# A nanobody against 40S ribosomal protein S12

A methionine near the start of a helix is the landmark of this site on 40S ribosomal protein S12, offering a flexible, nonpolar side chain among leucines, a tyrosine and several charged residues. All structures and binding effects here were predicted by a model, and experiments might show something different.

Target sequence: MAEEGVAAGGVMDINTALQEVLKTALIHDGLARGIREAAEALDKCQAHLCVFASNCDEPMYVKLVEALCAEHQINLIKVDDNKKLGEWIGLCKIDREREPRKVVGCSCVVVKDYGKESQAKDVIEEYFKCKK

Starting nanobody: QVQLVESGGGLVQAGGSLRLSCTASGYTSSIFAEAWYRQAPGKERELVAAIDYRGVTYYADSVKGRFTISRDNTKNTVSLQMDSLKPEDTAVYYCNAASDEYYSDRLDKFWGQGTQVTVSS

Structure prediction before any mutation:
């Protein structure tokens, strides 16, 4: 993990790296969260990475995000659970009702500013270099 | 909270053109994108074209170059210009709008009633 010396001798998996990158970017106010903010960041050429939850059954969103990422040559990584993505980016406490807390999912997040260099960022960049 | 009304369907000969319109009312400022879907008899509904609030578009390969989606924000109307129509374009066409909500357990999609497009050879 990035907070442990294991990173120096081992290979950080892509899910752990993504979680750390998103956490670091969130702390540095470098995330665009949600489809509208993400689309704006892509259009303004402020995006470095786009993360999209593939369990969202919204073909319209998927196709529009893919088109934007391809047009601007932005790396796109898909995750399989929009609830986990929401938790990683700090949306797990949004609850409009006073009854049981609901985990709030997020379908799309863009990294505008990684905040700082990290092994997690390097792992993600290497992932895209090796994945065709 | 958003209502969509489609118009413009009908019968046309192959090679002809039609223009579909979809007018939105209600809380239209929350709409992130609009799209046209179609469903032919015995087939699943498929996405034909989409346009987001900034004008970025998507087209299915089967219609690219023949169909054009556009939006008039002053009239809250999304149009689908369909040129060089083929019999395989025959379907019920549905207007769809999606909001910028990212809550996965709430449905924030709005559908029109559908308009029939029939292309005869």
């Amino acid at each position: 993990m990035a907070e442990e010396g294991v990173a120096a001798g081992g290979v950080m998996d892509i899910n752990t790296a993504l979680q750390e990158v998103l956490k670091t970017a969130l702390i540095h106010d470098g995330l665009a969260r949600g489809i509208r903010e993400a689309a704006e960041a892509l259009d303004k050429c402020q995006a470095h990475l786009c993360v999209f939850a593939s369990n969202c059954d919204e073909p319209m969103y998927v196709k529009l995000v893919e088109a934007l990422c391809a047009e601007h040559q932005i790396n796109l990584i898909k995750v399989d659970d929009n609830k986990k993505l929401g938790e990683w980016i700090g949306l797990c406490k949004i609850d409009r009702e006073r009854e049981p807390r609901k985990v709030v999912g997020c379908s799309c997040v863009v990294v505008k500013d990684y905040g700082k260099e990290s092994q997690a960022k390097d792992v993600i960049e290497e992932y895209f270099k090796c994945k065709k | 909270q958003v209502q969509l009304v489609e118009s413009g369907g009908g019968l046309v000969q192959a090679g002809g053109s039609l223009r579909l319109s979809c007018t939105a009312s209600g809380y239209t400022s929350s709409i992130f994108a609009e799209a046209w879907y179609r469903q032919a008899p015995g087939k699943e509904r498929e996405l034909v074209a989409a346009i987001d609030y900034r004008g970025v578009t998507y087209y299915a390969d089967s219609v690219k170059g023949r169909f054009t989606i556009s939006r008039d924000n002053t009239k809250n109307t999304v149009s689908l210009q369909m040129d060089s129509l083929k019999p395989e374009d025959t379907a019920v066409y549905y207007c769809n709008a999606a909001s910028d909500e990212y809550y996965s357990d709430r449905l924030d999609k709005f559908w029109g009633q559908g308009t029939q497009v029939t292309v005869s050879s």

Numbering is sequential along each chain, with no antibody scheme. At the start, the target's Met60 lay against Ala33 and Ala35 of the binder's CDR1, while binder Phe32 met target Ile35, Arg36, Ala39 and Tyr61. CDR2 covered the target's Lys63, Leu64 and Leu68 and reached its Asp43, and CDR3 made salt bridges to its Arg36, Glu58 and Lys102. Each mutant was compared with the parent sequence, meaning the best binder up to that point.

1. A33G+D52Y+S104Y+K109R had a positive predicted effect and became the parent sequence. In CDR2, Tyr52 replaced a carboxylate beside the target's nonpolar Leu64 and added a hydrogen bond to the Met60 backbone. In CDR3, where serine had only grazed the target, Tyr104 lay against target Arg33, Gly34, Leu91, Val104 and Cys106 and made a main-chain hydrogen bond with Ser107. Binder Gly33 gave up most of alanine's contact with Met60, and Arg109 kept the salt bridge to target Glu58. The tyrosines looked the likeliest contributors, though the mutations were not separated.

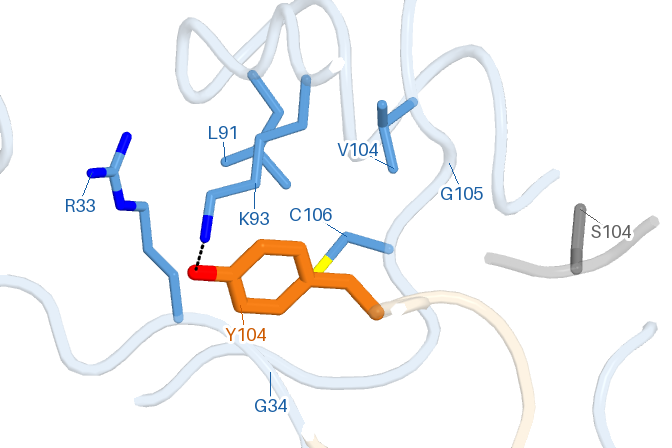
S104Y with the old binder laid onto the new pose, showing the old side chain in gray, the new one in orange, and target residues including Arg33, Leu91, Val104 and Cys106 in blue. Each close-up shows one of several predicted models, with close polar atoms joined by dashes; the text follows the consensus of the predictions, so the two can differ.

2. S30D left predicted affinity about the same, and the parent sequence stood. The CDR1 serine had brushed target Arg36, whereas the aspartate hydrogen-bonded to it through the backbone, with no salt bridge. Binder Leu107 gained contact with target Ile35 while binder Phe32 lost target Leu64, so small gains and losses may have cancelled.

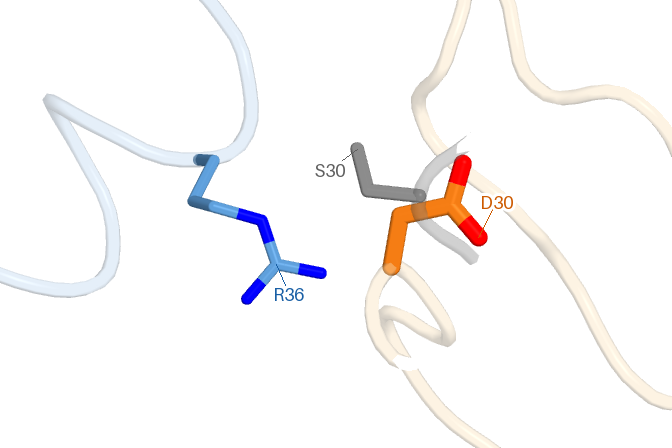
S30D shown with target Arg36.

3. Y52F lowered predicted affinity and was dropped. Phenylalanine still rested against target Leu64 and also Met60, but without a hydroxyl it could not hydrogen-bond to the Met60 backbone. A new bond from binder Tyr53 to the backbone of target Ala39 apparently did not compensate, which suggested that the polar tip of Tyr52 mattered.

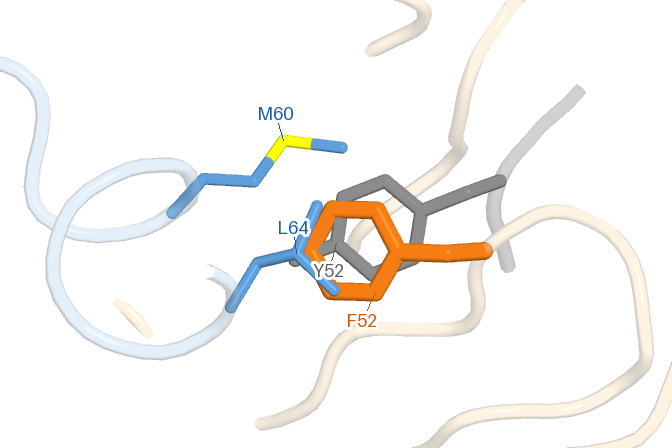
Y52F shown with target Met60 and Leu64.

4. For Y52V+Y104K the predicted effect was negative, and neither mutation was kept. Val52 touched target Met60 and Leu64 but lost the hydrogen bond, and Lys104 held none of the tyrosine's contacts around target Leu91 and Cys106. Either loss could have been responsible. New CDR3 contacts with target Gly34, Asp57 and Glu58 did not make up the difference.

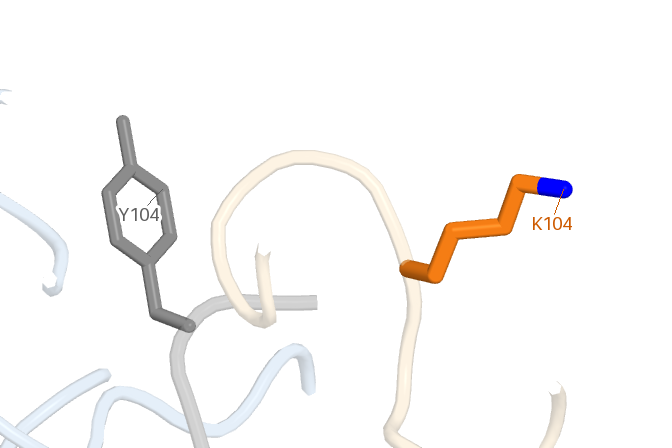
Y104K with the old binder laid onto the new pose and no target residue near enough to draw.

5. I31V+G33P+Y102D+R106S gave much lower predicted affinity and was discarded. The binder could no longer be placed reliably. In the parent sequence, CDR3 Tyr102 and Arg106 had no persistent contacts, whereas in CDR1 Ile31 made a backbone hydrogen bond to target Arg36 and Gly33 lay close to target Met60. Proline restricts the backbone and removes an amide hydrogen, which made G33P a reasonable but unproven suspect.

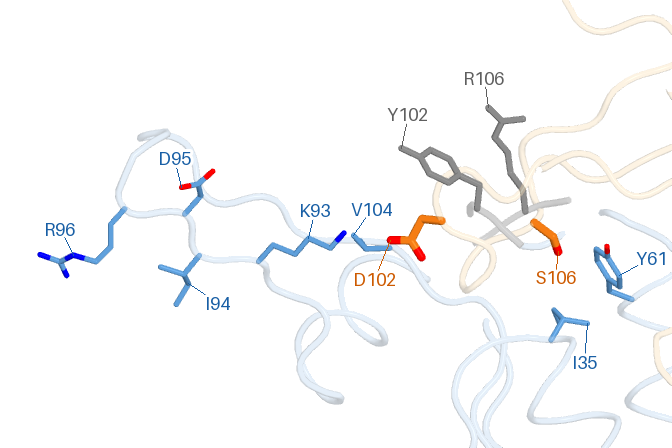
Y102D and R106S shown with target residues including Ile35, Tyr61, Lys93 and Arg96.

6. F32I+Y58N had a strongly negative predicted effect and was rejected. Binder Phe32 had lain against target Ile35, Arg36 and Leu64, and Tyr58 in CDR2 against target Lys63. Aromatic rings suit both hydrophobic residues and the aliphatic stems of arginine and lysine, so smaller replacements may have covered too little. No dependable complex emerged to show which loss mattered more.

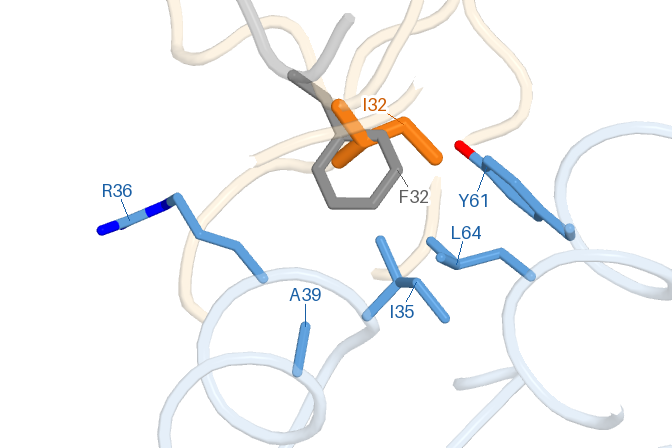
F32I shown with target Ile35, Arg36, Ala39, Tyr61 and Leu64.

7. With A98L+D100I, predicted affinity was higher, and both CDR3 mutations entered the parent sequence. Leu98 reached target Glu58 and Met60, where alanine had only skimmed the methionine. Ile100 gave up the salt bridge to target Arg36 but lay against both that residue and Ile35. Added nonpolar burial plausibly helped, although the whole pose also moved: binder Asn96 met Met60, and binder Asp105 and Leu107 engaged Ile35. In this new parent sequence, Tyr52 hydrogen-bonded to target Asp43, and Tyr104 made only a glancing contact with target Arg96.

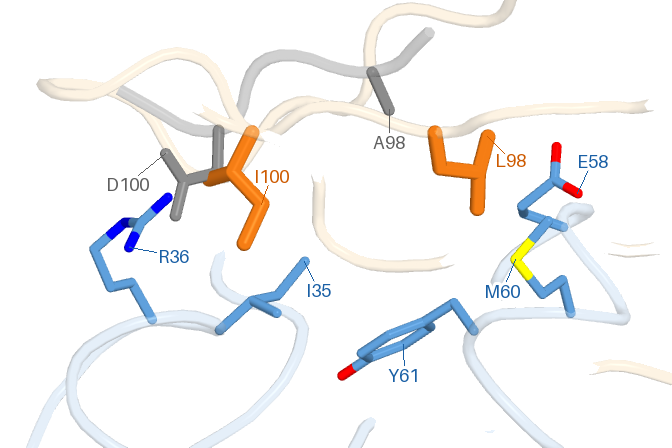
A98L and D100I shown with target Ile35, Arg36, Glu58, Met60 and Tyr61.

8. Y52W+I100W made predicted affinity much lower and was not retained. Trp100 touched the same target residues as isoleucine. Trp52, however, lost target Ala39, Leu68 and the hydrogen bond to Asp43, settling against Met60 and Leu64. The binder moved, its Ala50 leaving Leu64 and its Asn96 leaving Met60. One or both indoles were probably too bulky for the previous fit.

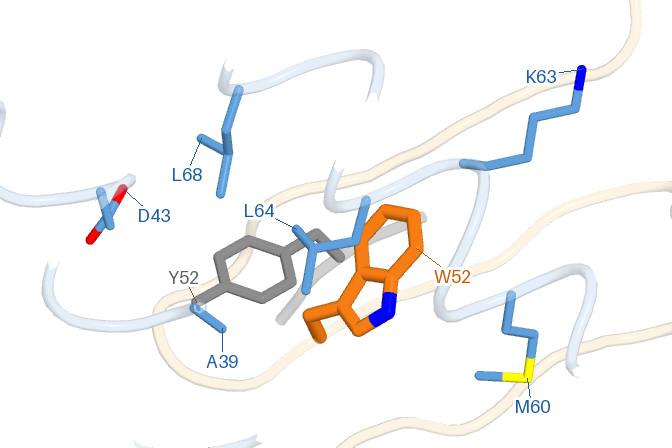
Y52W shown with target residues including Asp43, Met60, Leu64 and Leu68.

9. The predicted effect of E101D was neutral, so glutamate stayed. Neither acid at this CDR3 position made lasting contact with the target, consistent with side-chain length mattering little there. Framework Tyr37 lost its hydrogen bond to target Glu58 at no evident cost.

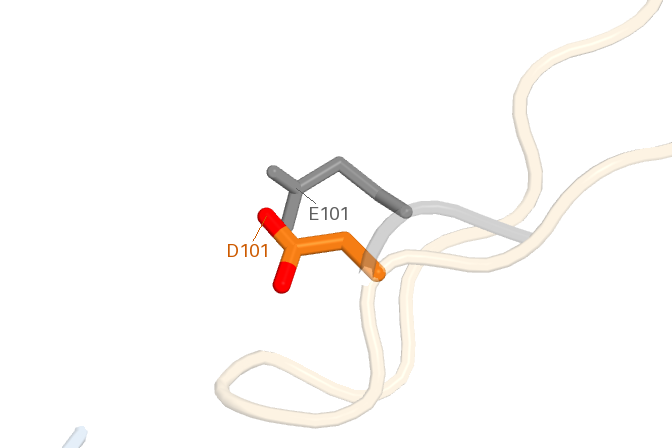
E101D, with no target residue close enough to be shown.

10. Y52V+Y102W+Y104W+D105Y was strongly negative in its predicted effect and was set aside. It removed the Tyr52 hydroxyl that bonded to target Asp43 and enlarged three CDR3 residues. Of these, Tyr102 had rested on target Arg36, Asp105 had sat against target Gly34 and the Ile35 backbone, and Tyr104 had been peripheral. Lost CDR2 contact and CDR3 crowding were both plausible, but the modelled placement was too uncertain to distinguish them.

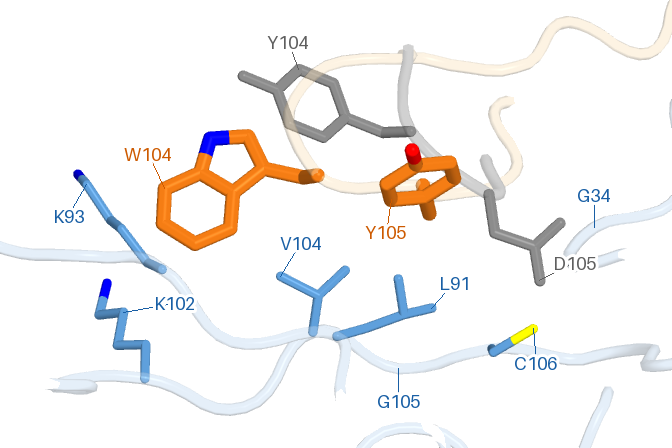
D105Y and Y104W shown with target residues including Gly34, Leu91, Lys102 and Val104.

11. A35V sharply lowered predicted affinity, and alanine was kept. This CDR1 residue had directly contacted target Met60, and with valine no reliable binding mode was found. Valine adds just two methyl groups, but they branch close to the backbone and cannot easily move aside. The likely reading was that Met60 needed the room that alanine left.

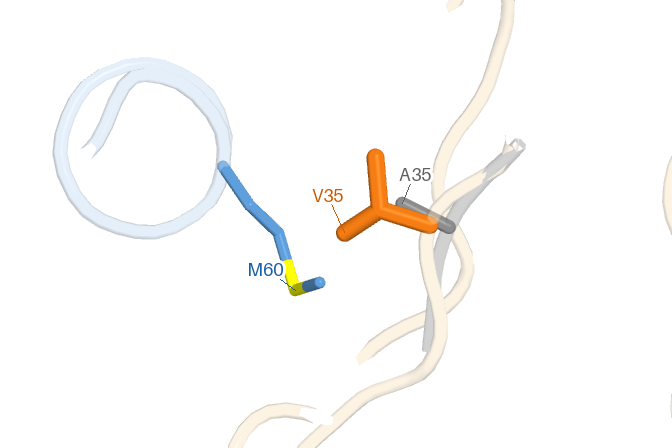
A35V shown with target Met60, the mutant laid onto the earlier design's pose.

12. G33F had a large negative predicted effect and went no further. Glycine had sat at the very edge of contact with target Met60, and phenylalanine left the binder without a credible placement. Alanine had been accommodated here at the start, so there seemed to be room for a methyl group, at least in that pose, but not for a ring.

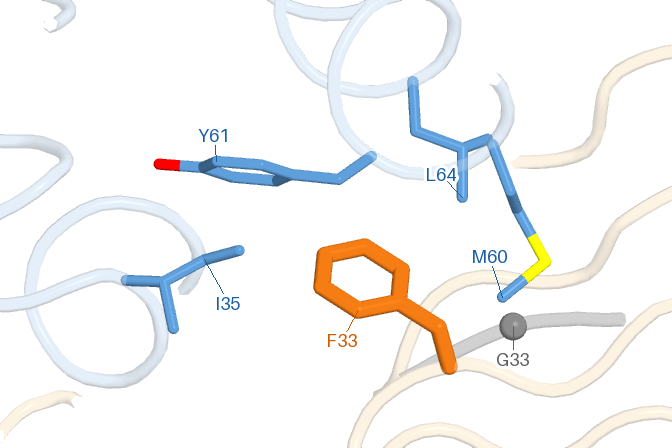
G33F shown with target Ile35, Met60, Tyr61 and Leu64.

13. With Y52V alone, predicted affinity was far lower, and tyrosine remained. Tyr52 had spanned target Ala39, Leu64 and Leu68 while hydrogen-bonding to Asp43, linking two helices. The mutant gave no trustworthy complex, presumably because valine had neither the reach nor the hydroxyl. This mutation could by itself have accounted for the result of mutant 10, leaving those CDR3 changes unjudged.

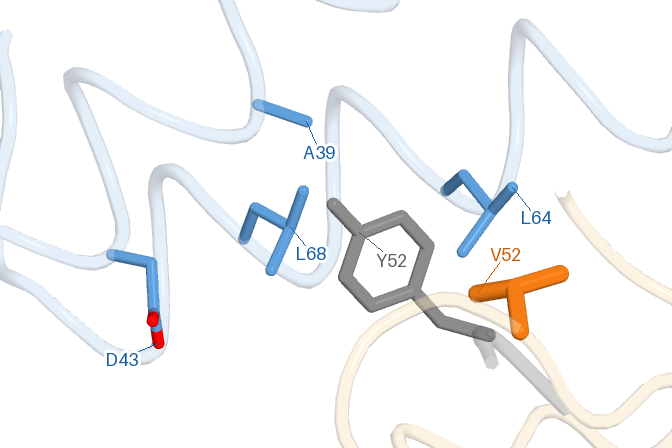
Y52V shown with target Ala39, Asp43, Leu64 and Leu68.

14. Y103N+R109S made no appreciable difference to predicted affinity and was not adopted. Binder position 103 had no stable contact in either form. Ser109 lost the arginine's salt bridges to target Asp57 and Glu58, and binder Tyr37 also let go of Glu58. These ion pairs apparently contributed little, as often happens where water competes for the charges.

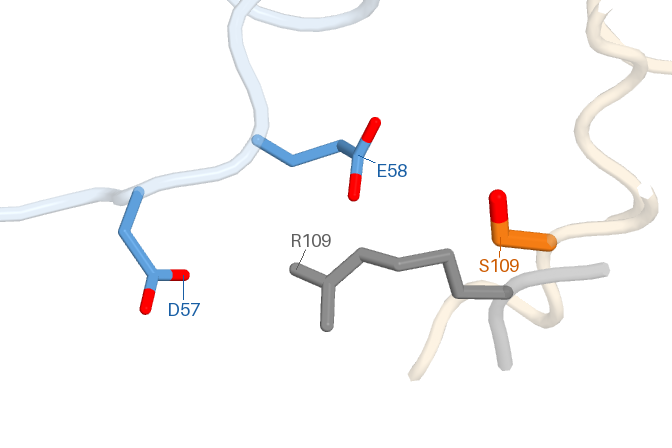
R109S shown with target Asp57 and Glu58.

15. D105N was neutral in its predicted effect, leaving the parent sequence unchanged. Asparagine preserved the hydrogen bond to the backbone of target Ile35, although contact with target Gly34 lapsed, as did the bond from binder Tyr37 to target Glu58. An amide can accept a hydrogen bond much as a carboxylate does, so the charge seemed dispensable.

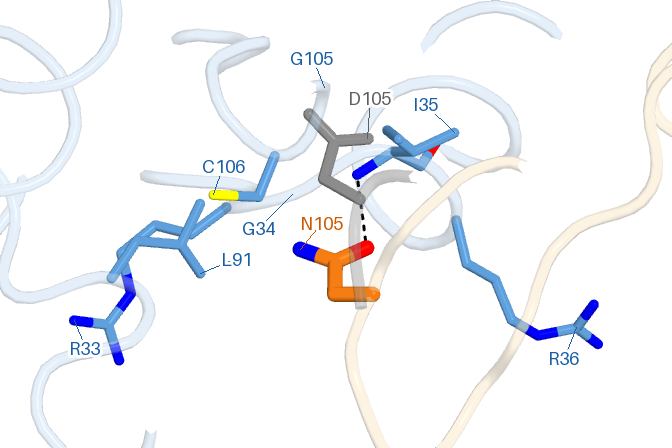
D105N shown with target residues including Arg33, Gly34, Ile35 and Arg36.

16. Predicted affinity for Y52L+R54I+L98F+R109T was much lower, and the mutant was abandoned. Leu52 retained only target Leu64, and Ile54 touched target Ala39 and Asp43 without arginine's salt bridge, depriving that carboxylate of its polar partners. Phe98 met target Met60 and Leu64, Thr109 scarcely reached target Glu58, and binder Phe32 exchanged target Tyr61 and Leu64 for Arg36. Since losing Arg109 had been tolerated, the changes around Asp43 or the larger ring beside Met60 were likelier causes.

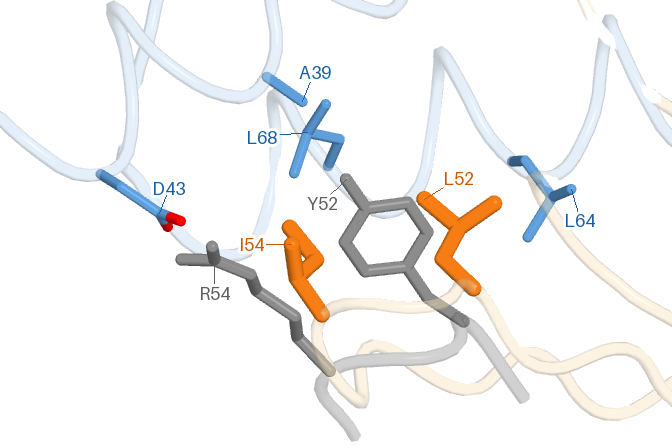
Y52L and R54I shown with target Ala39, Asp43, Leu64 and Leu68.

17. Y53R raised predicted affinity and joined the parent sequence. The CDR2 tyrosine had made no consistent contact, whereas arginine formed a salt bridge with target Asp43. Its long, positive side chain probably suited a helix face that also carried Glu40. Farther away, binder Asp105 gained a hydrogen bond to the backbone of target Arg36.

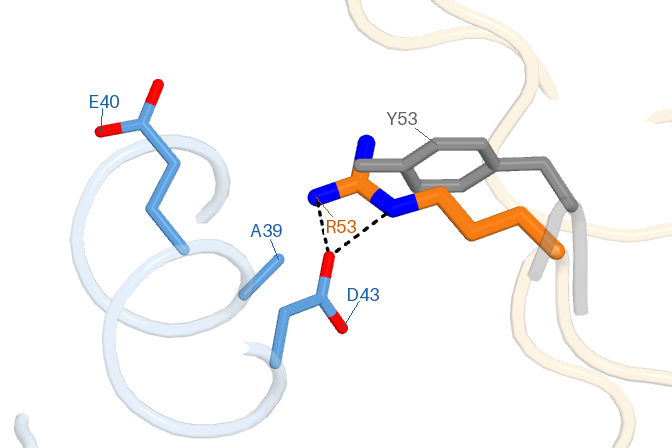
Y53R shown with target Ala39, Glu40 and Asp43.

18. For L98I the predicted effect was strongly negative, and leucine stayed. Isoleucine kept target Glu58 and Met60 but lost Tyr61, and the binder repositioned. Its Ala50 moved from target Leu64 to Met60, and its Tyr52 lost all contact with target Asp43, including the hydrogen bond. Because the two side chains are isomers, shape was the probable cause: branching nearer the backbone may have altered the seating around Met60 enough to displace CDR2.

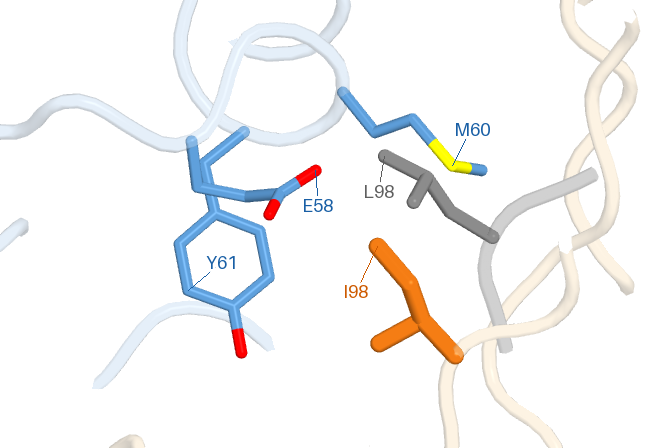
L98I shown with target Glu58, Met60 and Tyr61.

The best design overall was mutant 17, carrying A33G+D52Y+Y53R+A98L+D100I+S104Y+K109R. Its predicted affinity was much higher than that of the starting nanobody, and its interface was modelled with moderate confidence.

Final sequence: QVQLVESGGGLVQAGGSLRLSCTASGYTSSIFGEAWYRQAPGKERELVAAIYRRGVTYYADSVKGRFTISRDNTKNTVSLQMDSLKPEDTAVYYCNALSIEYYYDRLDRFWGQGTQVTVSS

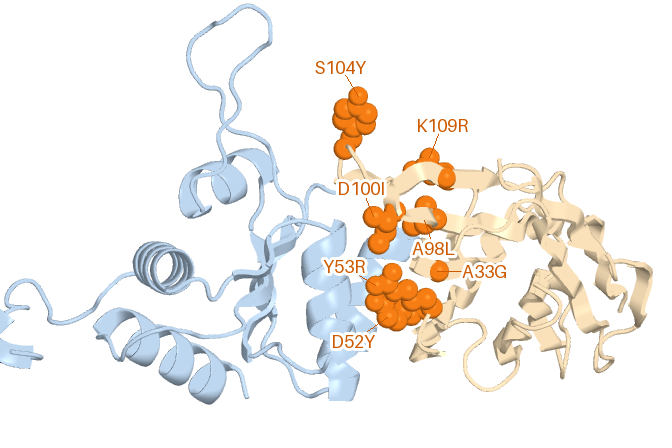
The whole final complex, with the target in pale blue, the binder in pale orange and side chains that differ from the start as orange spheres.

The predictions favored a binder that fitted closely around the target's Met60, with small residues at binder positions 33 and 35 and a leucine at 98 that also reached target Tyr61. In CDR2 they favored tyrosine at 52, its ring on target Leu64 and Leu68 and its hydroxyl on Asp43, with arginine at 53 pairing with the same carboxylate. Binder Phe32, Arg54, Tyr58 and Ile100 also lined the interface, though they were changed only in combinations. At binder position 105, either aspartate or asparagine served to bond to the target backbone near Ile35, while positions 30, 101, 103 and 109 tolerated the changes tried.

The models disfavored added bulk at binder positions 33 and 35, isoleucine at 98, and every mutant that replaced Tyr52. Near the target's Met60 and Asp43, even changes as conservative as alanine to valine, leucine to isoleucine or tyrosine to phenylalanine lowered predicted affinity.